# Editing a minibinder against an HD domain-containing protein

The target is an HD domain-containing protein from Bacteroidota.

Target sequence: MKIIELPKKVISLLEHYEAPQRLIRHLTIVHATAFYLSEQFNNTWQQLPFNKAEILFGAATHDIGKMIVTDEIYQKGKLHEAKGFALLKQHGFSDSEARFTITHGNWKAETNTLEDLIVCLADKVWKGKRVSELEEEIAKRISTMTNNDFWEAFMQLEAILEQIVIGSDDRIAWQGI

Starting binder: MKKSRADLLKEAIVRYKHFSRAAKEYLEKFKSGDYTEKDVENFEKLVEDFEEFLKENKEKGLI

Here is the predicted structure of the unmutated complex.
């Protein structure tokens, strides 16, 4: 899985706020994972409608509020979610663009789109974390949207996730440099 | 079209792994006390779906 450059607008924000390198590496990894998921989803389900640009931007910005709430780079917390949303709004991004700062912290919200769930998935699976209910929900949405059998969609999703999990130890180590 | 024996075994492995992982997640919720009636219903459905899968595979002579 290759590293993909963050969106230029996001790089500019990270530079403006002098973001800690660990946060930049985290966003880079999750963005690269979201790119890989988007490519594999497109290859596996050619007729699956989803917005790749939205997913990539969402992955690149989901934790950006940690530039304000820097303790949450290293500690669990949810203060960065609202701070990230507000930060993106201050810089002219739409509600739709900024929403991933909130939705990545709550995958179970019923209003979440497939794009929201894919960003949540990327933020978990890059480090080898598996969340069965999230993966089931994604497979269910894919099977419904493509009119395919649930377990066939789940089998295909599982194969994609297993490939990502193989590299998880290396990505964890790289983030911590 | 009829699935090969290898395809059926691959599916079985994935579904056993999924059941094991999902069941652990529900049991941690139940142990912590941080769960809803929906969580109980979803766990019961998980078990029912897995039992049906096992029954189908016994009928096919796989397990």
């Amino acid at each position: 899985m290759k590293i993909i450059e963050l969106p230029k607008k996001v790089i500019s924000l990270l530079e403006h706020y002098e973001a800690p390198q660990r946060l930049i590496r985290h966003l880079t990894i999750v963005h690269a994972t979201a790119f890989y998921l988007s490519e594999q989803f497109n290859n596996t389900w050619q007729q699956l409608p989803f917005n790749k640009a939205e997913i990539l931007f969402g992955a690149a910005t989901h934790d950006i509020g940690k530039m304000i709430v820097t303790d949450e780079i290293y500690q669990k917390g949810k203060l960065h979610e609202a701070k990230g949303f507000a930060l993106l709004k201050q810089h002219g991004f739409s509600d739709s663009e900024a929403r991933f700062t909130i939705t990545h912290g709550n995958w179970k919200a019923e209003t979440n789109t497939l794009e929201d769930l894919i960003v949540c998935l990327a933020d978990k699976v890059w480090k080898g974390k598996r969340v069965s209910e999230l993966e089931e929900e994604i497979a269910k949405r894919i099977s419904t949207m493509t009119n395919n059998d649930f377990w066939e969609a789940f089998m295909q999703l599982e194969a994609i996730l297993e490939q990502i999990v193989i590299g998880s130890d290396d990505r964890i180590a790289w983030q911590g440099i | 079209m009829k699935k090969s024996r290898a395809d059926l075994l691959k599916e079985a492995i994935v579904r056993y792994k999924h059941f094991s992982r999902a069941a652990k997640e529900y049991l941690e919720k139940f142990k912590s006390g941080d769960y809803t009636e929906k969580d109980v219903e979803n766990f019961e459905k998980l078990v029912e779906d897995f039992e049906e899968f096992l029954k189908e595979n016994k009928e096919k002579g796989l397990i």

All structures and outcomes here are computed predictions, and none has been tested experimentally.

## Glu11→Lys + Ala22→Val

The starting design is the first reference, the best so far against which a candidate is compared. In its first helix, Glu11 rests on target Met155, and Ala22 grazes target Ser132 and Glu136. The calculation strongly disfavors the pair and finds no reliable binding pose. Valine may be too bulky here, though the charge reversal could also contribute.

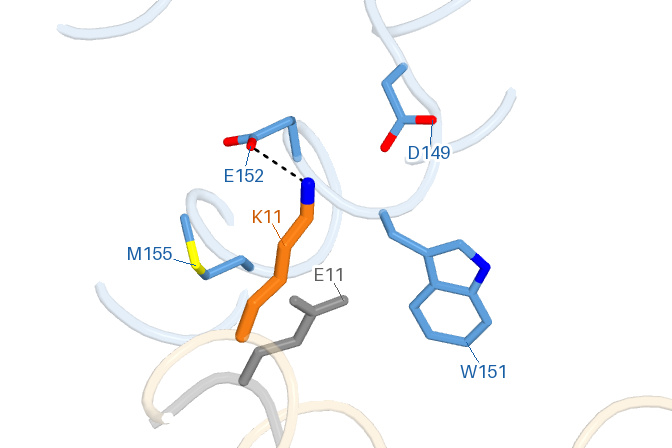
Glu11→Lys, with the old side chain gray, the new one orange, and target Asp149, Trp151, Glu152 and Met155 blue. The close-ups each come from a single predicted structure, whose polar contacts are dashed; the text follows the consensus of the predictions, so the two can differ.

## Asp39→Ser + Leu46→Ala

Both edits shorten side chains on the binder's second helix, where Asp39 sits near the similarly charged target Glu133 and Leu46 just reaches target Glu136. This candidate is strongly disfavored, with no dependable placement. Any relief of repulsion is perhaps outweighed by losing a leucine that supports the binder's fold.

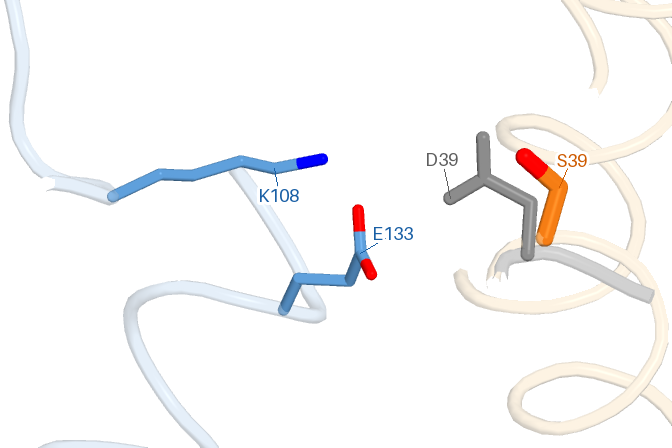
Asp39→Ser, overlaid on the reference pose, with target Lys108 and Glu133.

## Glu11→Leu + His18→Leu + Ala22→Thr + Glu25→Leu

Binder His18 hydrogen-bonds to target Glu136 and lies against Trp151 and Phe154, while binder Glu25 contacts target Val131 and hydrogen-bonds to Ser132. Both become leucine, as does Glu11 beside target Met155, and the binder's small Ala22 grows. The calculation heavily disfavors the set, leaving the pose unresolved. Leucine side chains cannot make those hydrogen bonds, which is one plausible cost.

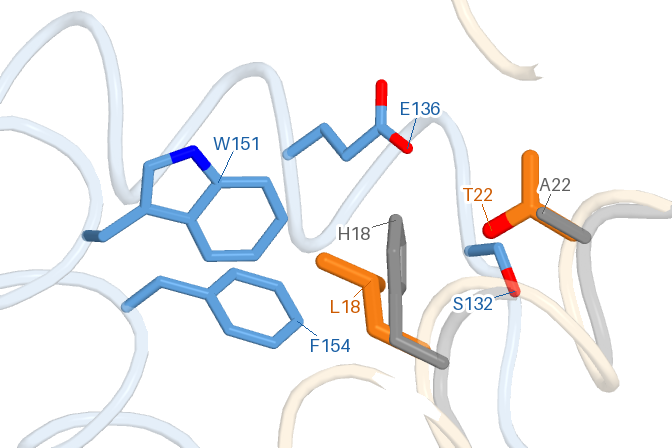
His18→Leu and Ala22→Thr on the reference pose, with target Ser132, Glu136, Trp151 and Phe154.

## Arg15→Glu + Ala22→Val

Binder Arg15, which lies against target Trp151, turns acidic, and Ala22 gains a branch beside target Ser132 and Glu136. The result is strongly disfavored, and no convincing complex forms. Glutamate probably suits an aromatic face less well than arginine does, but the valine, shared with the first candidate, is also suspect.

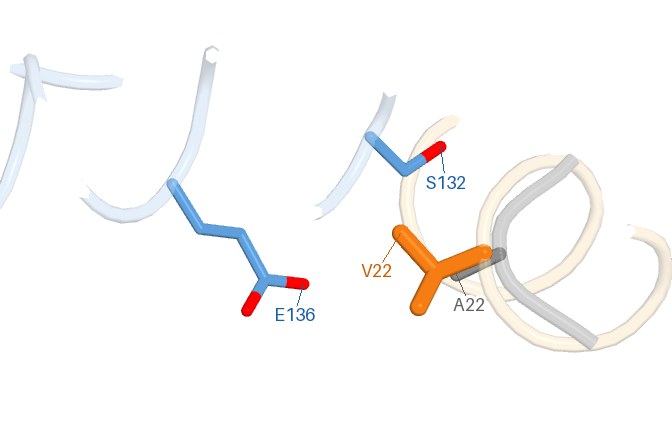
Ala22→Val, superimposed on the reference pose, with target Ser132 and Glu136.

## Arg15→Phe + Ala22→Glu + Lys29→Glu + Leu46→Arg

Binder Lys29 forms a salt bridge with target Glu133, close to target Lys108. Binder Arg15 covers target Trp151, while Ala22 and Leu46 both brush target Glu136. Strongly disfavored by the calculation, this candidate has no settled pose. The new carboxylates would face an already acidic patch, so repulsion is a likely factor.

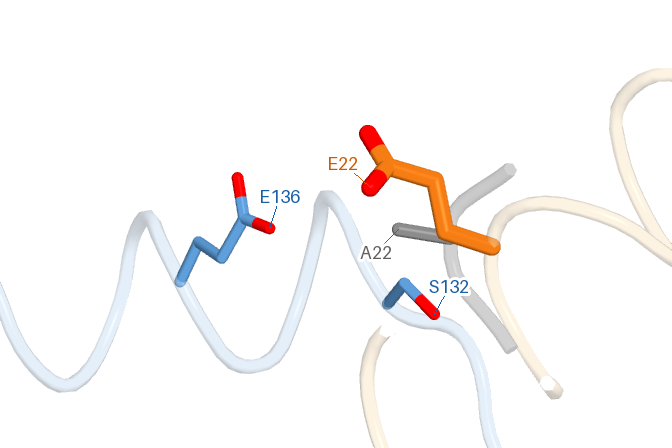
Ala22→Glu beside target Ser132 and Glu136.

## Arg21→Tyr + Asp39→Gln

These edits neutralize like-charge pairings: binder Arg21 leans on target Arg130, and binder Asp39 is near target Glu133. The calculation disfavors them by a wide margin and cannot place the binder reliably. A charge that looks awkward beside one neighbor may still suit the wider surface.

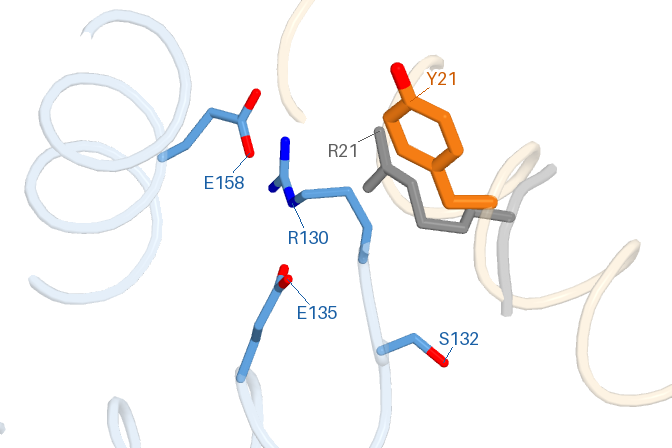
Arg21→Tyr with target Arg130, Ser132, Glu135 and Glu158.

## Val14→Trp + Glu25→Gln

Binder Val14 nestles against target Phe154, Met155 and Glu158, and Glu25 hydrogen-bonds to the side chain and backbone of target Ser132. With tryptophan and glutamine in their places, the candidate is neither favored nor disfavored, so the reference stays.

Trp14 keeps valine's partners and adds target Trp151. Gln25 retains the hydrogen bonds, gains one to the backbone of target Arg130, and gives up close packing on target Val131 and Ser132. Elsewhere, binder Asp39 gains a salt bridge to target Lys108, but binder His18 loses target Glu136. The gains and losses may cancel.

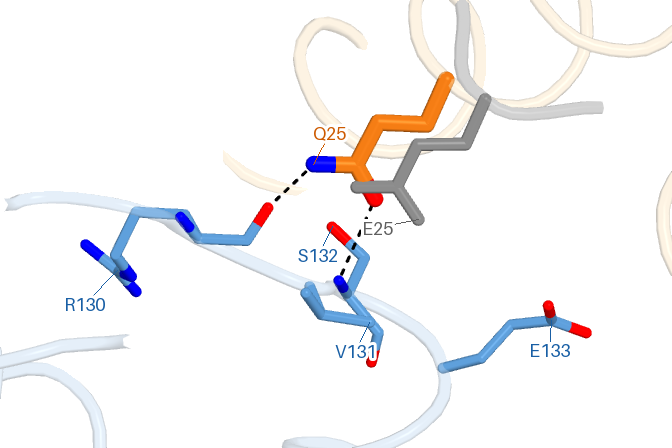
Glu25→Gln with target Arg130, Val131, Ser132 and Glu133.

## Ala23→Ser + Glu25→Gln

Glutamine again replaces Glu25 beside target Val131 and Ser132, now paired with serine at binder Ala23, which has no lasting target contact. The calculation favors this candidate, and it becomes the reference.

Gln25 hydrogen-bonds to the backbones of target Arg130 and Ser132 and to the Ser132 side chain, while Ser23 stays off the interface. Unlike a carboxylate, an amide can donate hydrogen bonds as well as accept them, which probably suits this stretch of backbone. Neither edit is tested alone, however.

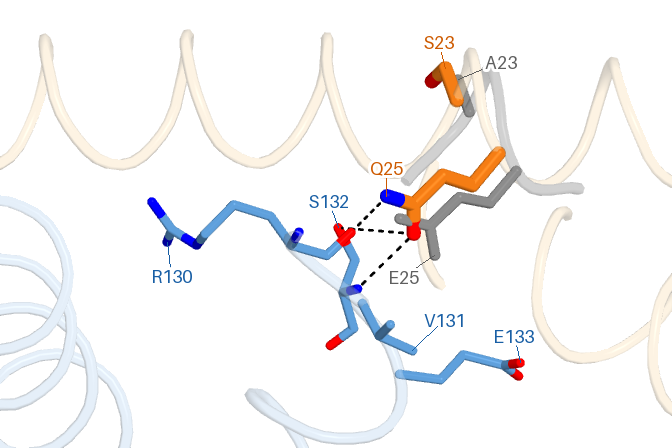
Glu25→Gln and Ala23→Ser with target Arg130, Val131, Ser132 and Glu133.

## Val14→Ile + Tyr26→Phe

Binder Val14, against target Phe154, Met155 and Glu158, gains a carbon. Binder Tyr26, which touches and hydrogen-bonds to target Glu133, loses its hydroxyl. The pair is strongly disfavored. Ile14 no longer reaches target Phe154, and Phe26 has no persistent target contact, suggesting that the hydroxyl holds the ring at the interface.

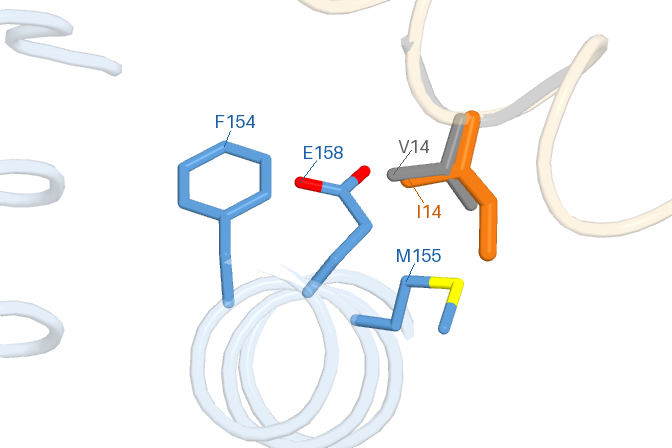
Val14→Ile with target Phe154, Met155 and Glu158.

## Val14→Ile + Arg15→Gln + Arg21→Asn + Tyr26→Gly

In the current reference, binder Arg21 forms a salt bridge with target Glu158 besides touching Arg130. Binder Val14, Arg15 and Tyr26 meet target Phe154, Trp151 and Glu133, respectively. The calculation strongly disfavors replacing them and yields no trustworthy pose. Contacts along much of the helix are probably lost, and glycine may destabilize the helix itself.

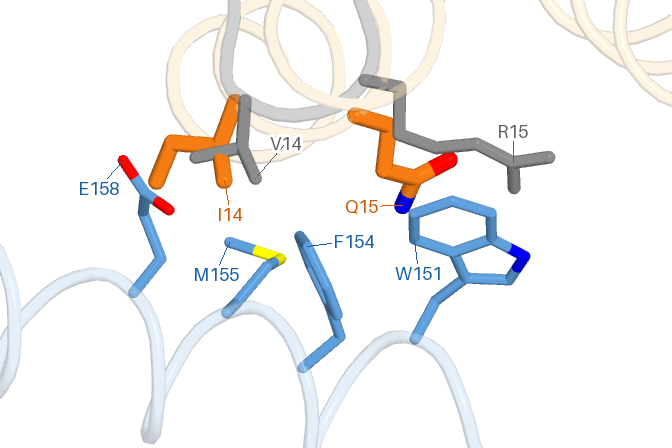
Val14→Ile and Arg15→Gln on the reference pose, with target Trp151, Phe154, Met155 and Glu158.

## Val14→Ala + His18→Tyr

These binder neighbors share target Phe154, and His18 also hydrogen-bonds to target Glu136. Shrinking one while enlarging the other is heavily disfavored, and the binding mode becomes uncertain. Alanine likely leaves a gap, while tyrosine may be too long to reproduce histidine's hydrogen bond.

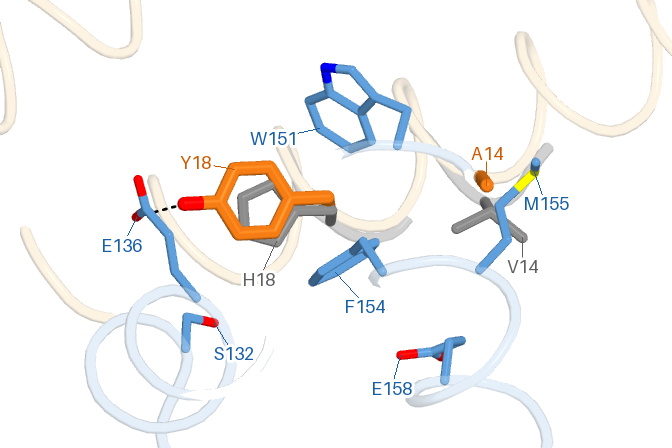
His18→Tyr and Val14→Ala with target Ser132, Glu136, Trp151, Phe154, Met155 and Glu158.

## Ala22→Phe + Tyr26→Glu

A large ring replaces Ala22 near target Ser132 and Glu136, and an acid replaces Tyr26, the hydrogen-bond partner of target Glu133. The calculation strongly disfavors this candidate, with no clear docking arrangement. Crowding by the ring and repulsion between the acids are both plausible.

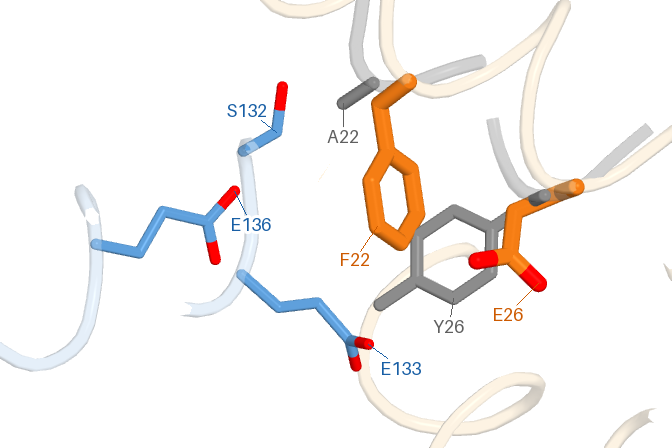
Ala22→Phe and Tyr26→Glu, overlaid on the reference pose, with target Ser132, Glu133 and Glu136.

## Leu27→Phe + Glu37→Lys + Glu44→Ile + Asn57→Leu

Leu27 lies in the binder's first helix and the others in its second, and none consistently touches the target. The candidate is favored by the calculation, and all four edits carry into the new reference. The new side chains also stay clear of the target, so contacts do not explain the gain. Better packing within the binder is one possibility.

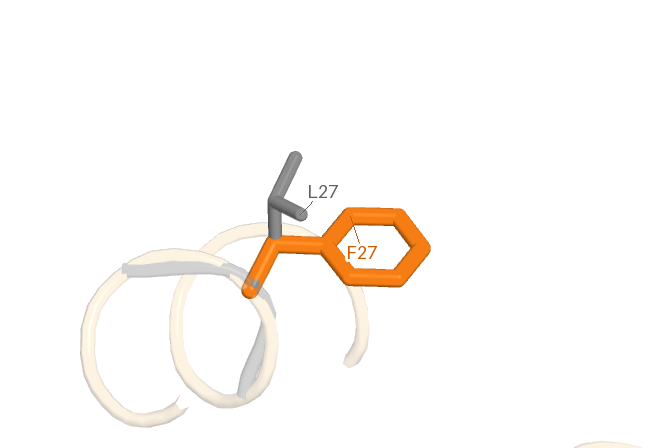
Leu27→Phe, with no target residue near enough to draw.

## Arg15→Ser + Ala22→Thr + Gln25→Leu + Asp39→Tyr

Binder Gln25 hydrogen-bonds to target Arg130 and Ser132, and binder Ala22 skims that serine. Arg15 rests on target Trp151, and Asp39 is near target Glu133. These edits are strongly disfavored, giving no well-defined complex. Losing both the amide's hydrogen bonds and arginine's reach could account for this.

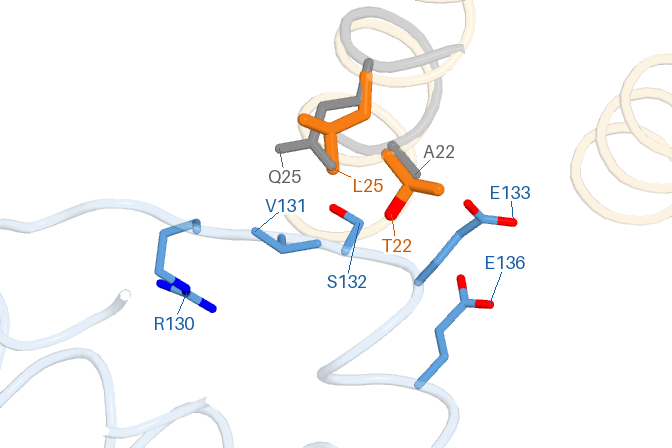
Gln25→Leu and Ala22→Thr on the reference pose, with target Arg130, Val131, Ser132, Glu133 and Glu136.

## Arg21→Asp + Ala22→Asn

Binder Arg21, which meets target Arg130 and Glu158, reverses charge, and Ala22 grows beside target Ser132. By a large margin the calculation disfavors the pair, and the pose is undetermined. Aspartate might complement target Arg130, but it is short and would forfeit the salt bridge to Glu158. Asparagine may add crowding.

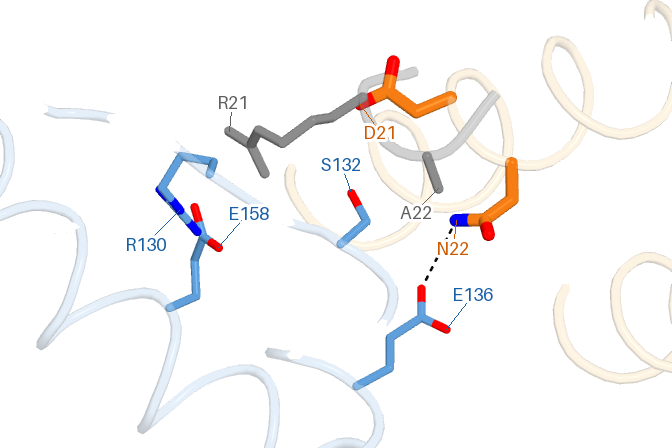
Arg21→Asp and Ala22→Asn with target Arg130, Ser132, Glu136 and Glu158.

## Glu11→Lys + Asn42→Asp

Binder Glu11 lies on target Met155, while Asn42, on the binder's second helix, only brushes target Glu133. This candidate is disfavored, though less severely than the earlier losing ones. Lys11 keeps the methionine contact, but Asp42 puts a negative charge near target Glu133, which loses its hydrogen bond to binder Tyr26. Repulsion may be displacing that glutamate.

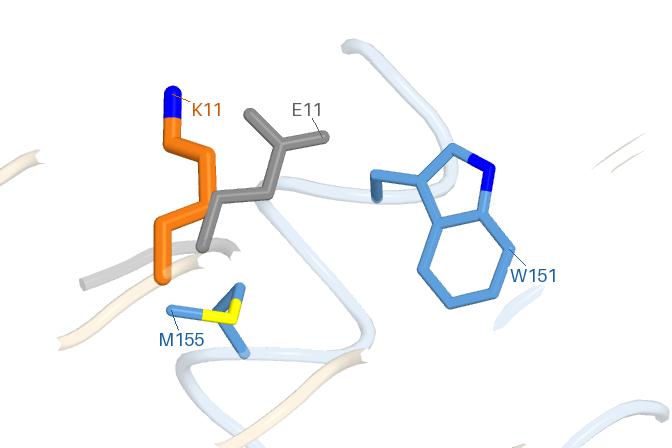
Glu11→Lys with target Trp151 and Met155.

## Lys10→Met + Glu11→Arg + Arg15→Val + His18→Leu

Binder Lys10 grazes target Met155, and Glu11 rests on it. Binder Arg15 and His18 share target Trp151, with the histidine also engaging target Glu136 and Phe154. The calculation strongly disfavors the combination.

Met10 makes no steady contact, Arg11 adds a salt bridge to target Glu152, and Val15 touches target Trp151 and Met155. Leu18 leaves target Glu136 and Trp151 to sit on Phe154, Met155 and Glu158. Binder Phe19, Arg21 and Gln25 gain contacts with target Trp151, Glu135 and Ser132, respectively, but Val14 loses target Phe154 and Glu158, and Arg21 loses its packing on target Arg130. The helix appears to slip, perhaps for want of histidine's polar anchor.

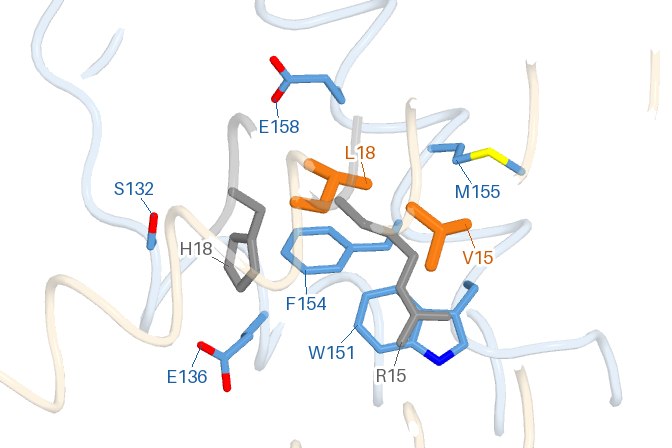
His18→Leu and Arg15→Val with target Ser132, Glu136, Trp151, Phe154, Met155 and Glu158.

## Arg15→Phe + Arg21→Pro

Phenylalanine replaces the binder arginine on target Trp151, and proline replaces the one beside target Arg130 and Glu158. The result is heavily disfavored, without a credible pose. Proline probably distorts the middle of the binding helix, besides removing a salt bridge.

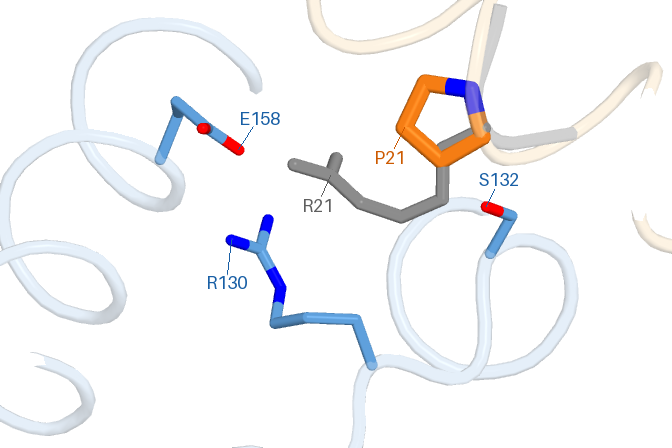
Arg21→Pro, superimposed on the reference pose, with target Arg130, Ser132 and Glu158.

## Ala23→Ser + Glu25→Gln + Leu27→Phe + Glu37→Lys + Glu44→Ile + Asn57→Leu

The best design overall carries these six edits. The calculation strongly favors it over the start and predicts its interface with confidence.

Final binder: MKKSRADLLKEAIVRYKHFSRASKQYFEKFKSGDYTKKDVENFIKLVEDFEEFLKELKEKGLI

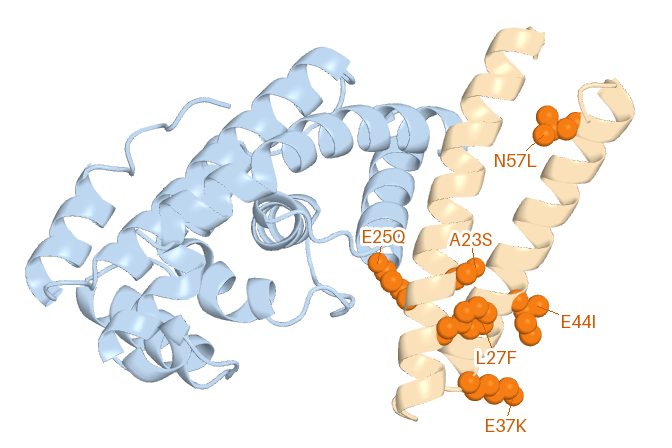
The final complex, with the target pale blue, the binder pale orange and side chains changed from the start as orange spheres.

## What the predictions favor against this target

The binder's first helix carries the modelled interface. Toward one end, Glu11, Val14, Arg15 and His18 cover the target's hydrophobic Trp151, Phe154 and Met155. The predictions favor nonpolar packing from binder position 14 onto target Phe154, which both valine and tryptophan supply, a long arginine at 15, and a histidine at 18 that hydrogen-bonds to target Glu136.

The rest is largely polar. Binder Lys17, Arg21 and Lys29 form salt bridges with target Glu162, Glu158 and Glu133, respectively. The favored designs have an amide at binder position 25 for the backbone of target Arg130 and Ser132, and a tyrosine at 26 for target Glu133. Positions away from the interface are also worth varying.

Because edits always come in groups, the warnings are inferences. The predictions argue against enlarging binder Ala22, replacing its hydrogen-bonding neighbors with nonpolar residues, adding acids near target Glu133 and Glu136, and putting proline or glycine into the binding helix.